The target was a bacterial periplasmic binding protein domain-containing protein, possibly a single domain of it, with this sequence: MSYINTLTQQGSDVIVISANDPNAICGAIGQARQGGAKVVTFDSDTNKDCRDLFVNQVTAQGIAENQVKLISDQIGGAGKIAILSATANATNQNAWIDLMKTELKKPEYSKIELVTVAYGNDDDQKSFQETQGLLASYPDLKGIISPTTVGVAAAARYLSGSQYKGKVALTGLGTPNQMREFVKDGTVKNFALWNPADLGYLAAYAGAALASGMITGKEGEKFTAGKLGEYTIGADSVVVLGPPTVFDSANIDQFNF

The starting design was an 88-residue minibinder: MKVYPLPNPPDDVKKAYYFETENGKQVLAIRFDDDIPMYVIQYLGSEILLFFVKKTEEVIKRIREEVKKQLEELGVEDVEEIFETLES

Predicted complex (target, then binder):
């Protein structure tokens, strides 16, 4: 509280941004940094040379570990599963899927079989139809992971109105608002995302720590982010918020995003 | 535009909202207490945008214009209304 005000009074300046294009804003950032500003990116990064620190919501490994664990718990550790992804050429989705496949090779998941990956193309109707097709093609399917907000919501809508409600598990990456009705009607036991308010809050405190000179952005340095506690800066000047937040019937009404 | 306050904000946050535009785009905005001159503005979807403005008027103007441009490229309508609500 008074800490950030003190930093401002000392004349330090900080810019905290999410980059849509990794290079497009480097010119404006460079001018700000020449003027003495510190620059933090969060969520979507620039080229690492353009900024002082990146605050990342999750790691790809963390997503993979979380998603495989959630579906395994829901299906009782055994059975056939499918993944409903965005497009076949979506680089981030494919990286997560590859890590999920690796995660599934662990002994604790030896009784789970990934039978296919389907593609809903980030389209609501296509994702709905692909879910229907998965169950037609694999009538003994026990679960579906959909690590996209469009896909998981469309899959939930299909399952909720079908004979498979409560019989085929569904998890993925979605928002509490889009998934709330399906958690409450029993279609979805739980799912995950990060908390965007916590991400922005952490990014702001990282910026304050840079502005004060408490940290320089180098690996191994530590700072405190208000209610979230202490963070350690990793390789390439990256700070990770934490593992995904899991939403279920007990906590979903606490969120409005 | 639908406006939803964040429940149970931390003590150091003055205003925080989720915005939902008529075309269904969601923006999270956090304004810290007046003695903490920081903002979080974040597009909720496949891409996230935050701006945090300080120092010279020239730098502030360029960053603000870039933030607005990025939100509009993501399809966010009525970006000025978001800024007005947050700063009121």
């Amino acid at each position: 509280m008074s800490y950030i005000n003190t930093l401002t009074q000392q004349g330090s300046d900080v810019i905290v941004i999410s980059a849509n294009d990794p290079n497009a804003i480097c010119g404006a950032i460079g001018q700000a940094r020449q003027g003495g500003a510190k620059v933090v990116t969060f969520d979507s990064d620039t080229n690492k040379d353009c900024r002082d620190l990146f605050v990342n919501q999750v790691t790809a490994q963390g997503i993979a570990e979380n998603q495989v664990k959630l579906i395994s718990d829901q299906i009782g550790g055994a059975g056939k599963i499918a993944i409903l992804s965005a497009t076949a050429n979506a680089t981030n989705q494919n990286a997560w899927i590859d890590l999920m496949k690796t995660e599934l090779k662990k002994p604790e998941y030896s009784k789970i079989e990934l039978v296919t990956v389907a593609y809903g193309n980030d389209d609501d109707q296509k994702s709905f139809q692909e879910t229907q097709g998965l169950l037609a093609s694999y009538p003994d399917l026990k679960g579906i992971i959909s690590p996209t907000t469009v896909g998981v919501a469309a899959a939930a809508r299909y399952l909720s109105g079908s004979q498979y409600k409560g019989k085929v598990a569904l998890t993925g990456l979605g928002t509490p608002n889009q998934m709330r009705e399906f958690v409450k009607d029993g279609t979805v036991k739980n799912f995950a995302l990060w908390n965007p308010a916590d991400l922005g809050y952490l990014a702001a405190y990282a910026g304050a720590a840079l502005a004060s000179g408490m940290i320089t952005g180098k690996e191994g340095e530590k700072f405190t982010a208000g209610k979230l506690g202490e963070y350690t800066i990793g390789a390439d000047s990256v700070v990770v918020l934490g593992p995904p937040t899991v939403f279920d019937s007990a906590n979903i009404d606490q969120f409005n995003f | 535009m639908k406006v939803y306050p964040l429940p149970n904000p931390p003590d150091d946050v003055k205003k925080a909202y989720y915005f939902e535009t008529e075309n269904g785009k969601q923006v999270l905005a956090i304004r810290f207490d007046d003695d903490i001159p920081m903002y979080v503005i974040q597009y909720l979807g496949s891409e996230i945008l935050l701006f945090f403005v300080k120092k010279t008027e020239e730098v502030i103007k360029r960053i603000r214009e870039e933030v607005k441009k990025q939100l509009e490229e993501l399809g966010v309508e009525d970006v000025e209304e978001i800024f007005e609500t947050l700063e009121s």

The site on the target comprised the helical stretch from P196 to A211, the N-terminal helix around I4 and T8, strand residues V14, V16 and F42, and the C-terminal tail from D253 to F257. All structures and outcomes here were computed, with no measurement of binding behind them. Each trial was compared with the incumbent, the best design up to that point.

Trial 1, D35N+P37L, scored below the starting design. The binder's loop residues D35 and P37 had rested against target N5 and T8, respectively. The variant could not be placed reliably on the target, and neither substitution could be blamed individually.

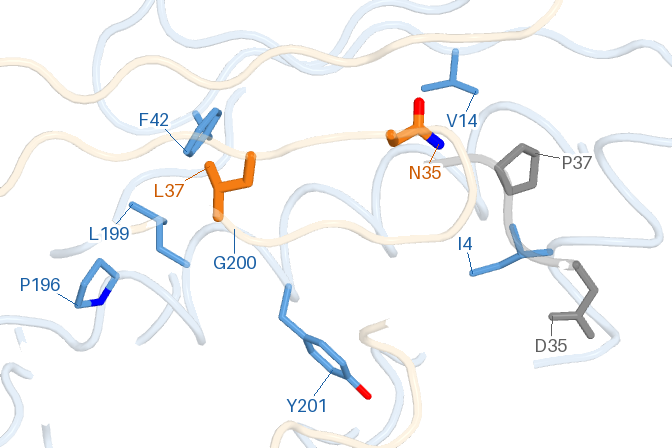
D35N+P37L laid onto the earlier pose, with old side chains gray, new ones orange, and target residues, including I4, V14 and F42, blue. These views use one predicted model apiece and draw its polar contacts as dashes; the discussion ignores those that don't recur across predictions.

In trial 2, M38W was predicted to be damaging. The binder's loop methionine had lain against target I4 and A204, and the variant gave no dependable pose. A rigid indole may have been hard to accommodate in place of a flexible chain in this version of the interface.

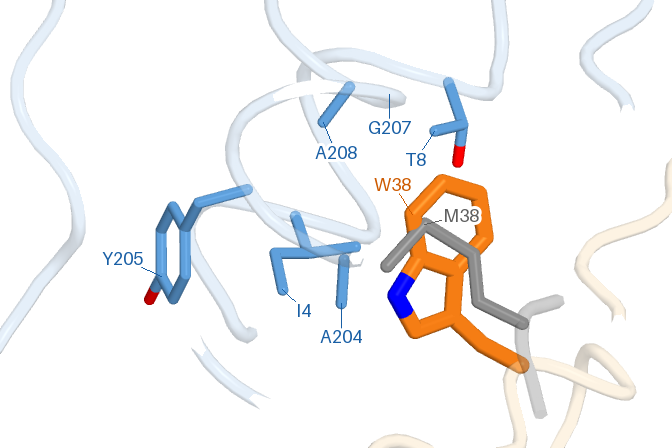
M38W with target I4, T8, A204 and A208.

Trial 3, I36S, was predicted to be tolerated, scoring about level and leaving the incumbent in place. Isoleucine in this binder loop had touched target I4, whereas serine touched N5. The hydrophobic contact seemed dispensable in this background.

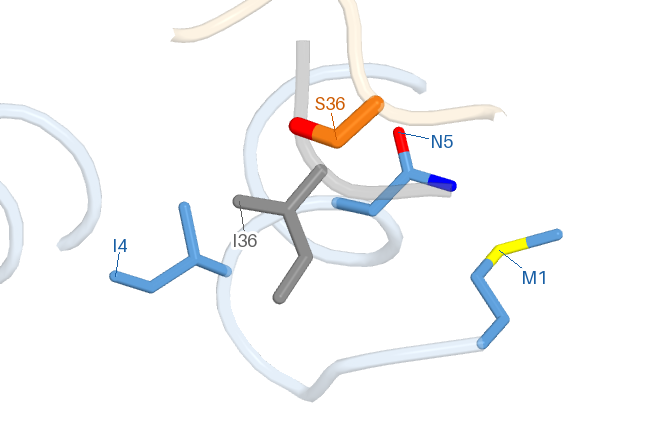
I36S beside target M1, I4 and N5.

D12F+Q42V, in trial 4, came out far behind in the prediction. The binder's loop residue D12 had hydrogen-bonded to target Y201 and Y205, while its strand residue Q42 had leaned on target F42. No trustworthy pose emerged. Phenylalanine cannot replace a carboxylate as a partner for tyrosine hydroxyls, a plausible cause, although Q42V may have contributed.

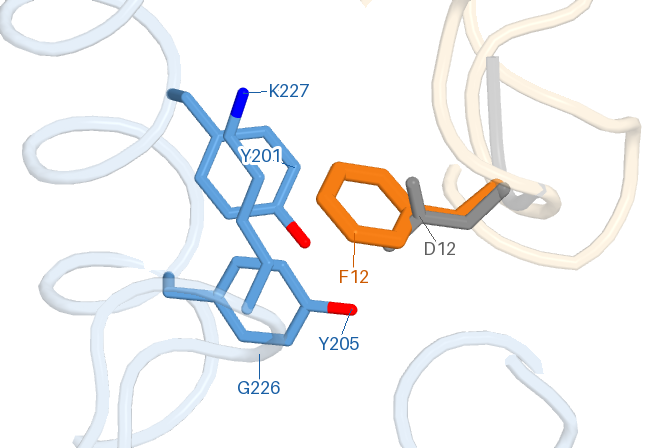
D12F laid onto the earlier pose, with target Y201, Y205 and K227.

Trial 5, Q42L+E66M, scored about the same as the incumbent and was not kept. Binder L42 preserved the contact with target F42 and added P196. In the binder's helix, M66 reached target Y3, T6 and L7, where glutamate had had no steady partner. Binder K55, however, lost its hydrogen bond to the backbone of target G11, perhaps offsetting the extra packing.

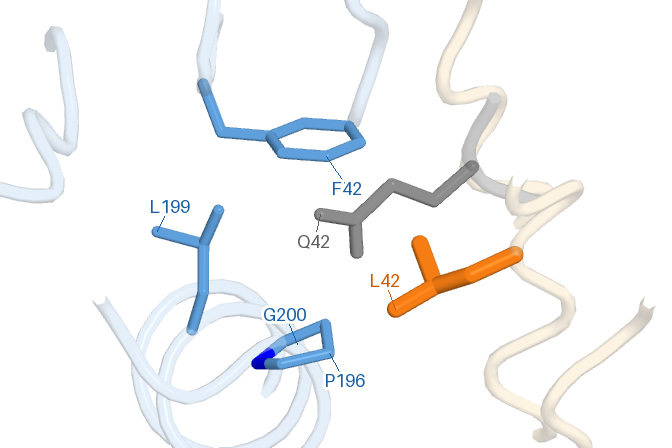
Q42L with target F42, P196, L199 and G200.

The prediction put trial 6, Y18S+F32Y+R62T, behind the incumbent. The binder's strand residue Y18 had contacted target F257, its loop residue F32 had sat against target Y201 and A204, and its helical R62 had made no lasting contact. Shrinking one aromatic side chain or adding a hydroxyl to the other could have cost packing, but the variant's pose was too uncertain to tell.

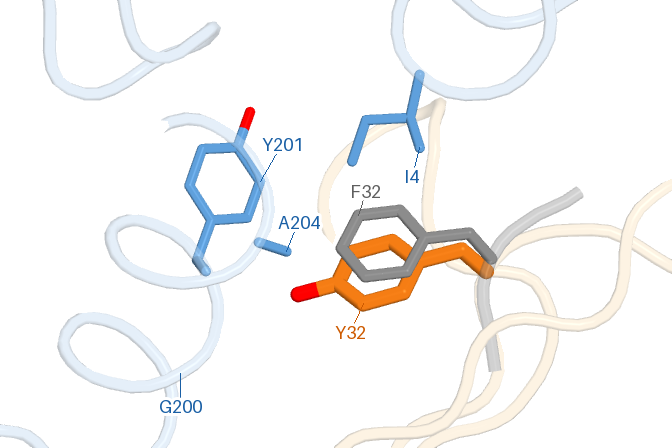
F32Y with target I4, G200, Y201 and A204.

Trial 7, I30W+V59I, was predicted to be damaging. On the binder's third strand, I30 had met target A197, while V59 in its helix had no steady target contact. The variant lacked a reliable pose. Tryptophan may have been too bulky against the target helix, though its effect was not isolated.

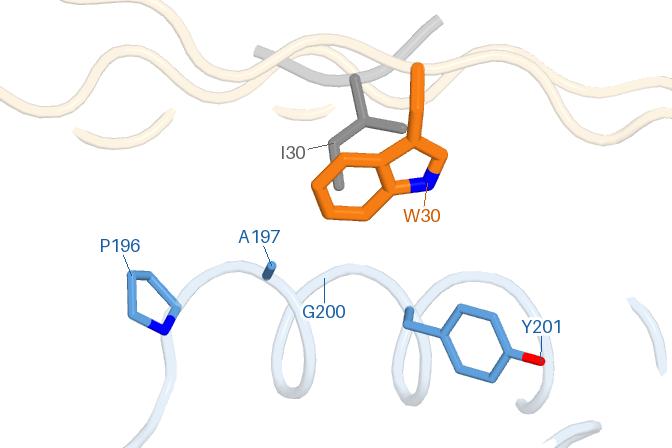
I30W with target P196, A197, G200 and Y201.

Trial 8, I30M, came out ahead in the prediction and became the incumbent. Methionine kept the contact with target A197 and extended to Y201. The pose shifted, bringing binder F32 against target Y205 and binder E66 against target T6. An unbranched, flexible chain probably followed this helix surface better than branched isoleucine or rigid tryptophan.

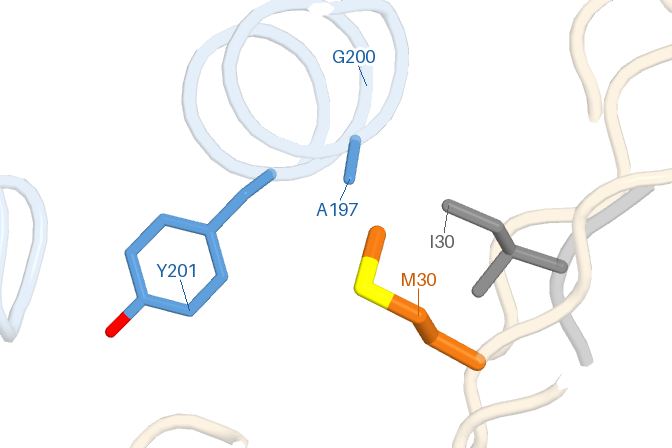
I30M with target A197, G200 and Y201.

In trial 9, Q26L+I48S+I63F was predicted to be tolerated but was not carried forward. Binder strand position 26 exchanged a hydrogen bond to the backbone of target N256 for packing against F257. Serine at loop position 48 retained target F42 but lost D43, and helix position 63 went from resting on target L7 to grazing Q10. Binder F52 also gained target A208. Gains and losses may have roughly cancelled.

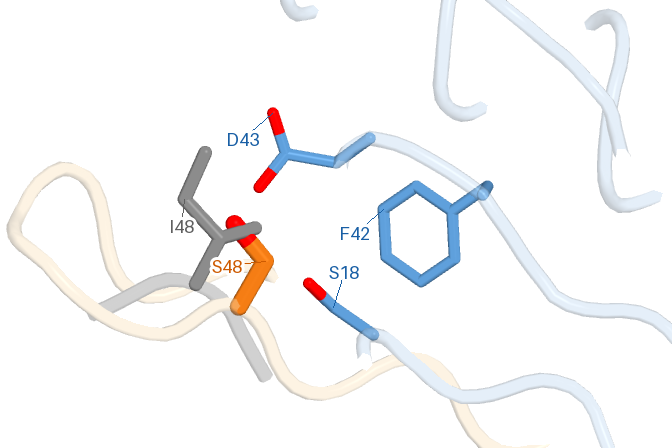
I48S beside target S18, F42 and D43.

Trial 10, P7K+M38W, was predicted to be advantageous, and both substitutions were kept. The binder's loop residue P7 had touched target Q254; lysine held that contact, added N256 and hydrogen-bonded to the backbone of D253. Binder M38 had by now been lying against target A204 and A208. Tryptophan spread across target I4, T8, V14, G207 and A208 and hydrogen-bonded to the backbone of A204, as an indole NH can.

The pose moved again. Binder M30 traded target Y201 for G200, binder F32 traded target Y205 for I4, binder D33 gained a hydrogen bond to the backbone of target S2, and binder I63 left target L7. Since M38W alone had scored below the start, its fit here probably depended on I30M, P7K or both.

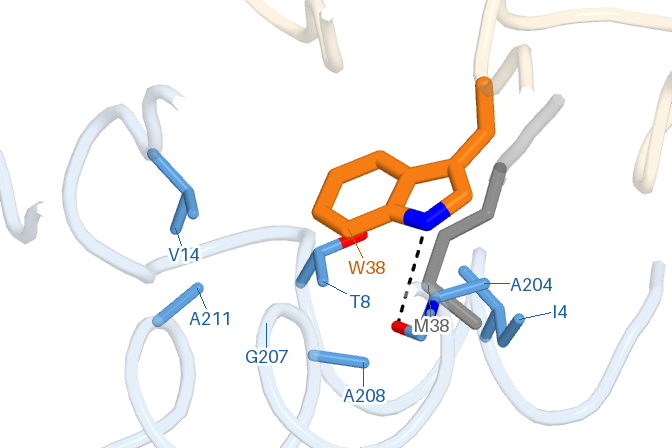
M38W with target I4, T8, V14, A204, G207 and A208.

D12W, in trial 11, scored far below the incumbent. Binder D12 had both packed against and hydrogen-bonded to target Y201 and Y205, and the variant could not be positioned with confidence. This lone substitution showed the position's sensitivity directly, suggesting that the tyrosines favored a small hydrogen-bond acceptor over another aromatic ring.

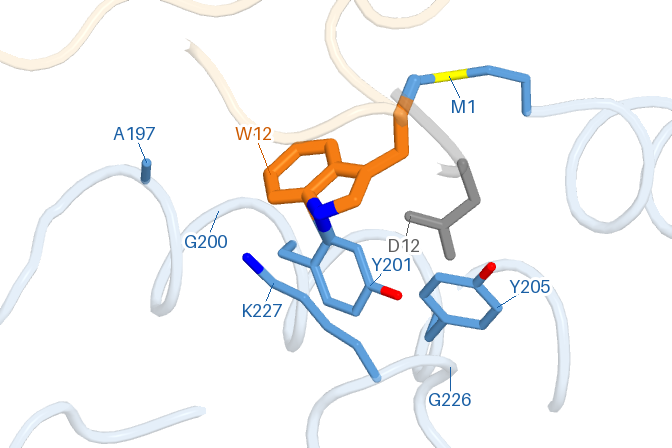
D12W with target Y201, Y205, G226 and K227.

Trial 12, P9V+Y18L+Q70K, scored above the incumbent and replaced it. Binder strand position 18 moved from target F257 to N256. Loop position 9 and helix position 70, previously without steady partners, now just brushed target A197 and N20, respectively. Binder K7 and N8 gained contact with target F255, and the K7 backbone hydrogen-bonded to target N256, while the backbone of binder I48 lost its bond to target D43. A closer fit along the target's tail may explain the gain, but no single substitution could be credited.

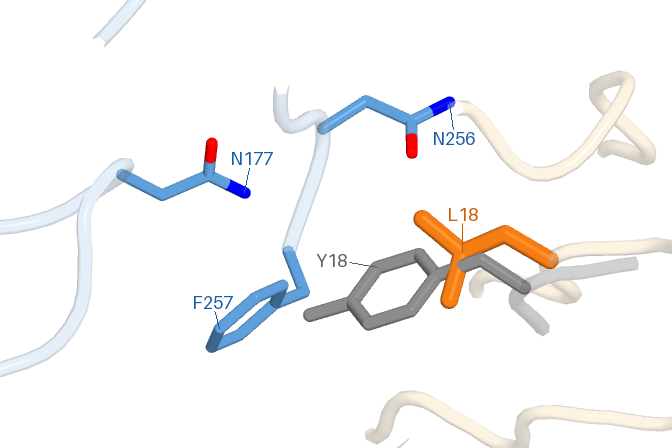
Y18L with target N177, N256 and F257.

In trial 13, I36S+F51L was predicted to be severely damaging. Binder loop position 36 kept only a faint contact with target N5, and loop position 51 grazed target V16 both before and after. Elsewhere, binder F32 lost its backbone hydrogen bond to target S2 and its packing against Y205, and binder W38 lost its bond to the backbone of target A204. Binder K54 gained a bond to the backbone of target G11. Because I36S had been tolerated earlier, either F51L or the changed background may have unsettled these loops.

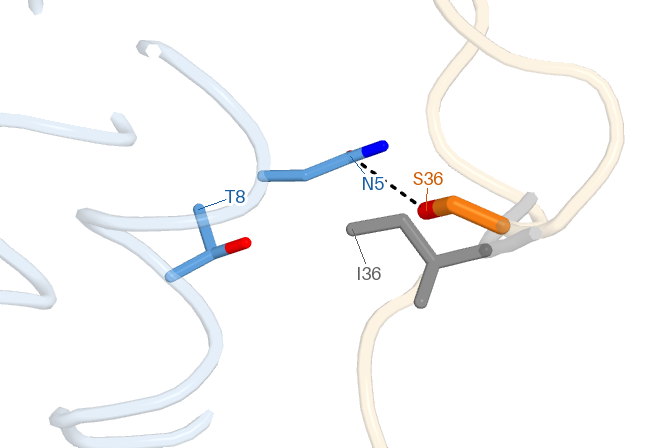
I36S beside target N5 and T8.

Trial 14, D12K+F52I, came out far behind in the prediction. Binder D12 had hydrogen-bonded to target Y201 and Y205 and touched K227, while the binder's loop residue F52 had covered target V14, V16, A203 and A204. No credible pose was obtained. Lysine would remove the acceptor and put a positive charge near target K227, and isoleucine would cover less of the hydrophobic patch; either could have mattered.

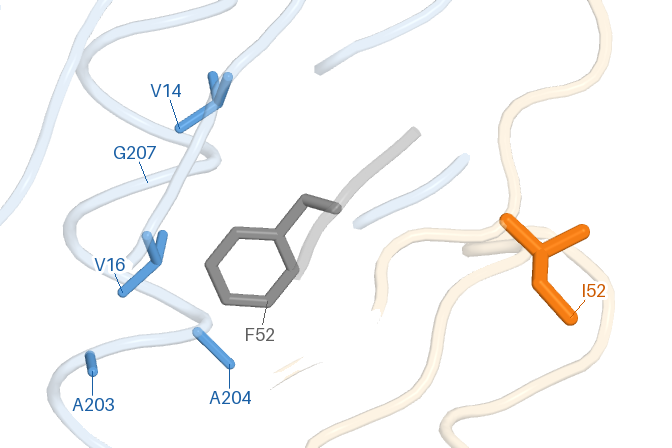
F52I laid onto the earlier pose, with target V14, V16, A203 and A204.

L6F+L49Y+L50E, in trial 15, scored far below the incumbent. All three positions lay in binder loops. Position 6 went from skimming target A197 and N256 to packing against A197 and F257, and position 49 added a slight touch of target S18 to that of F42. Binder L50 had contacted target V16, F42 and A203, but glutamate retained only F42. Binder K7 also lost its bond to the backbone of target D253. A charge on a hydrophobic patch was a likely cause, though it was not tested alone.

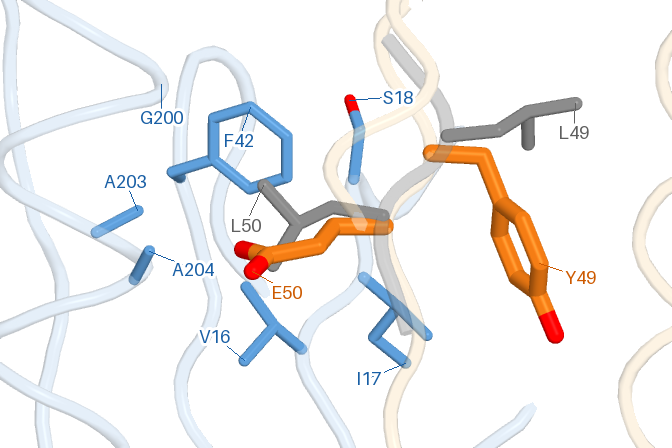
L49Y+L50E with target V16, S18, F42 and A203.

The best design was that of trial 12, which carried P7K+P9V+Y18L+I30M+M38W+Q70K and scored far above the start, with a confidently predicted interface. Its sequence was: MKVYPLKNVPDDVKKAYLFETENGKQVLAMRFDDDIPWYVIQYLGSEILLFFVKKTEEVIKRIREEVKKKLEELGVEDVEEIFETLES

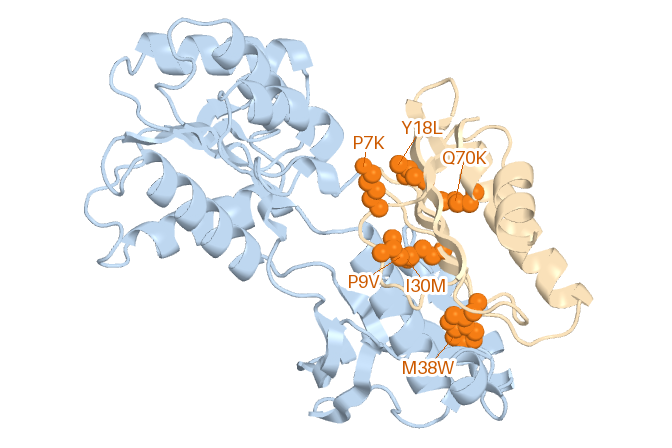
The whole final complex, with the target pale blue, the binder pale orange and side chains that differ from the start as orange spheres.

Overall, the predictions favored a binder that covered the small residues of the target's P196 to A211 helix, and the strands beside it, with hydrophobic side chains. Flexible methionine at binder position 30 suited target A197 and G200, and phenylalanine at 32 lay against target I4, Y201, A204 and Y205. Binder L50 and F52 covered the patch around target V16 and A203. Tryptophan at 38 bridged the target's N-terminal helix and the surface around G207, but was favored only in the company of binder M30 and K7.

Around that core, the predictions favored specific polar partners: aspartate at binder position 12 for target Y201 and Y205, and lysine at 7 along the target's tail. The final model also had salt bridges from binder D11 to target K227 and from binder K55 to target D13, though neither position was varied. The clearest thing to avoid was replacing binder D12 with an aromatic residue. On evidence from combined substitutions only, the predictions also disfavored lysine at binder position 12, tryptophan at 30, a negative charge at 50 and a smaller side chain at 52.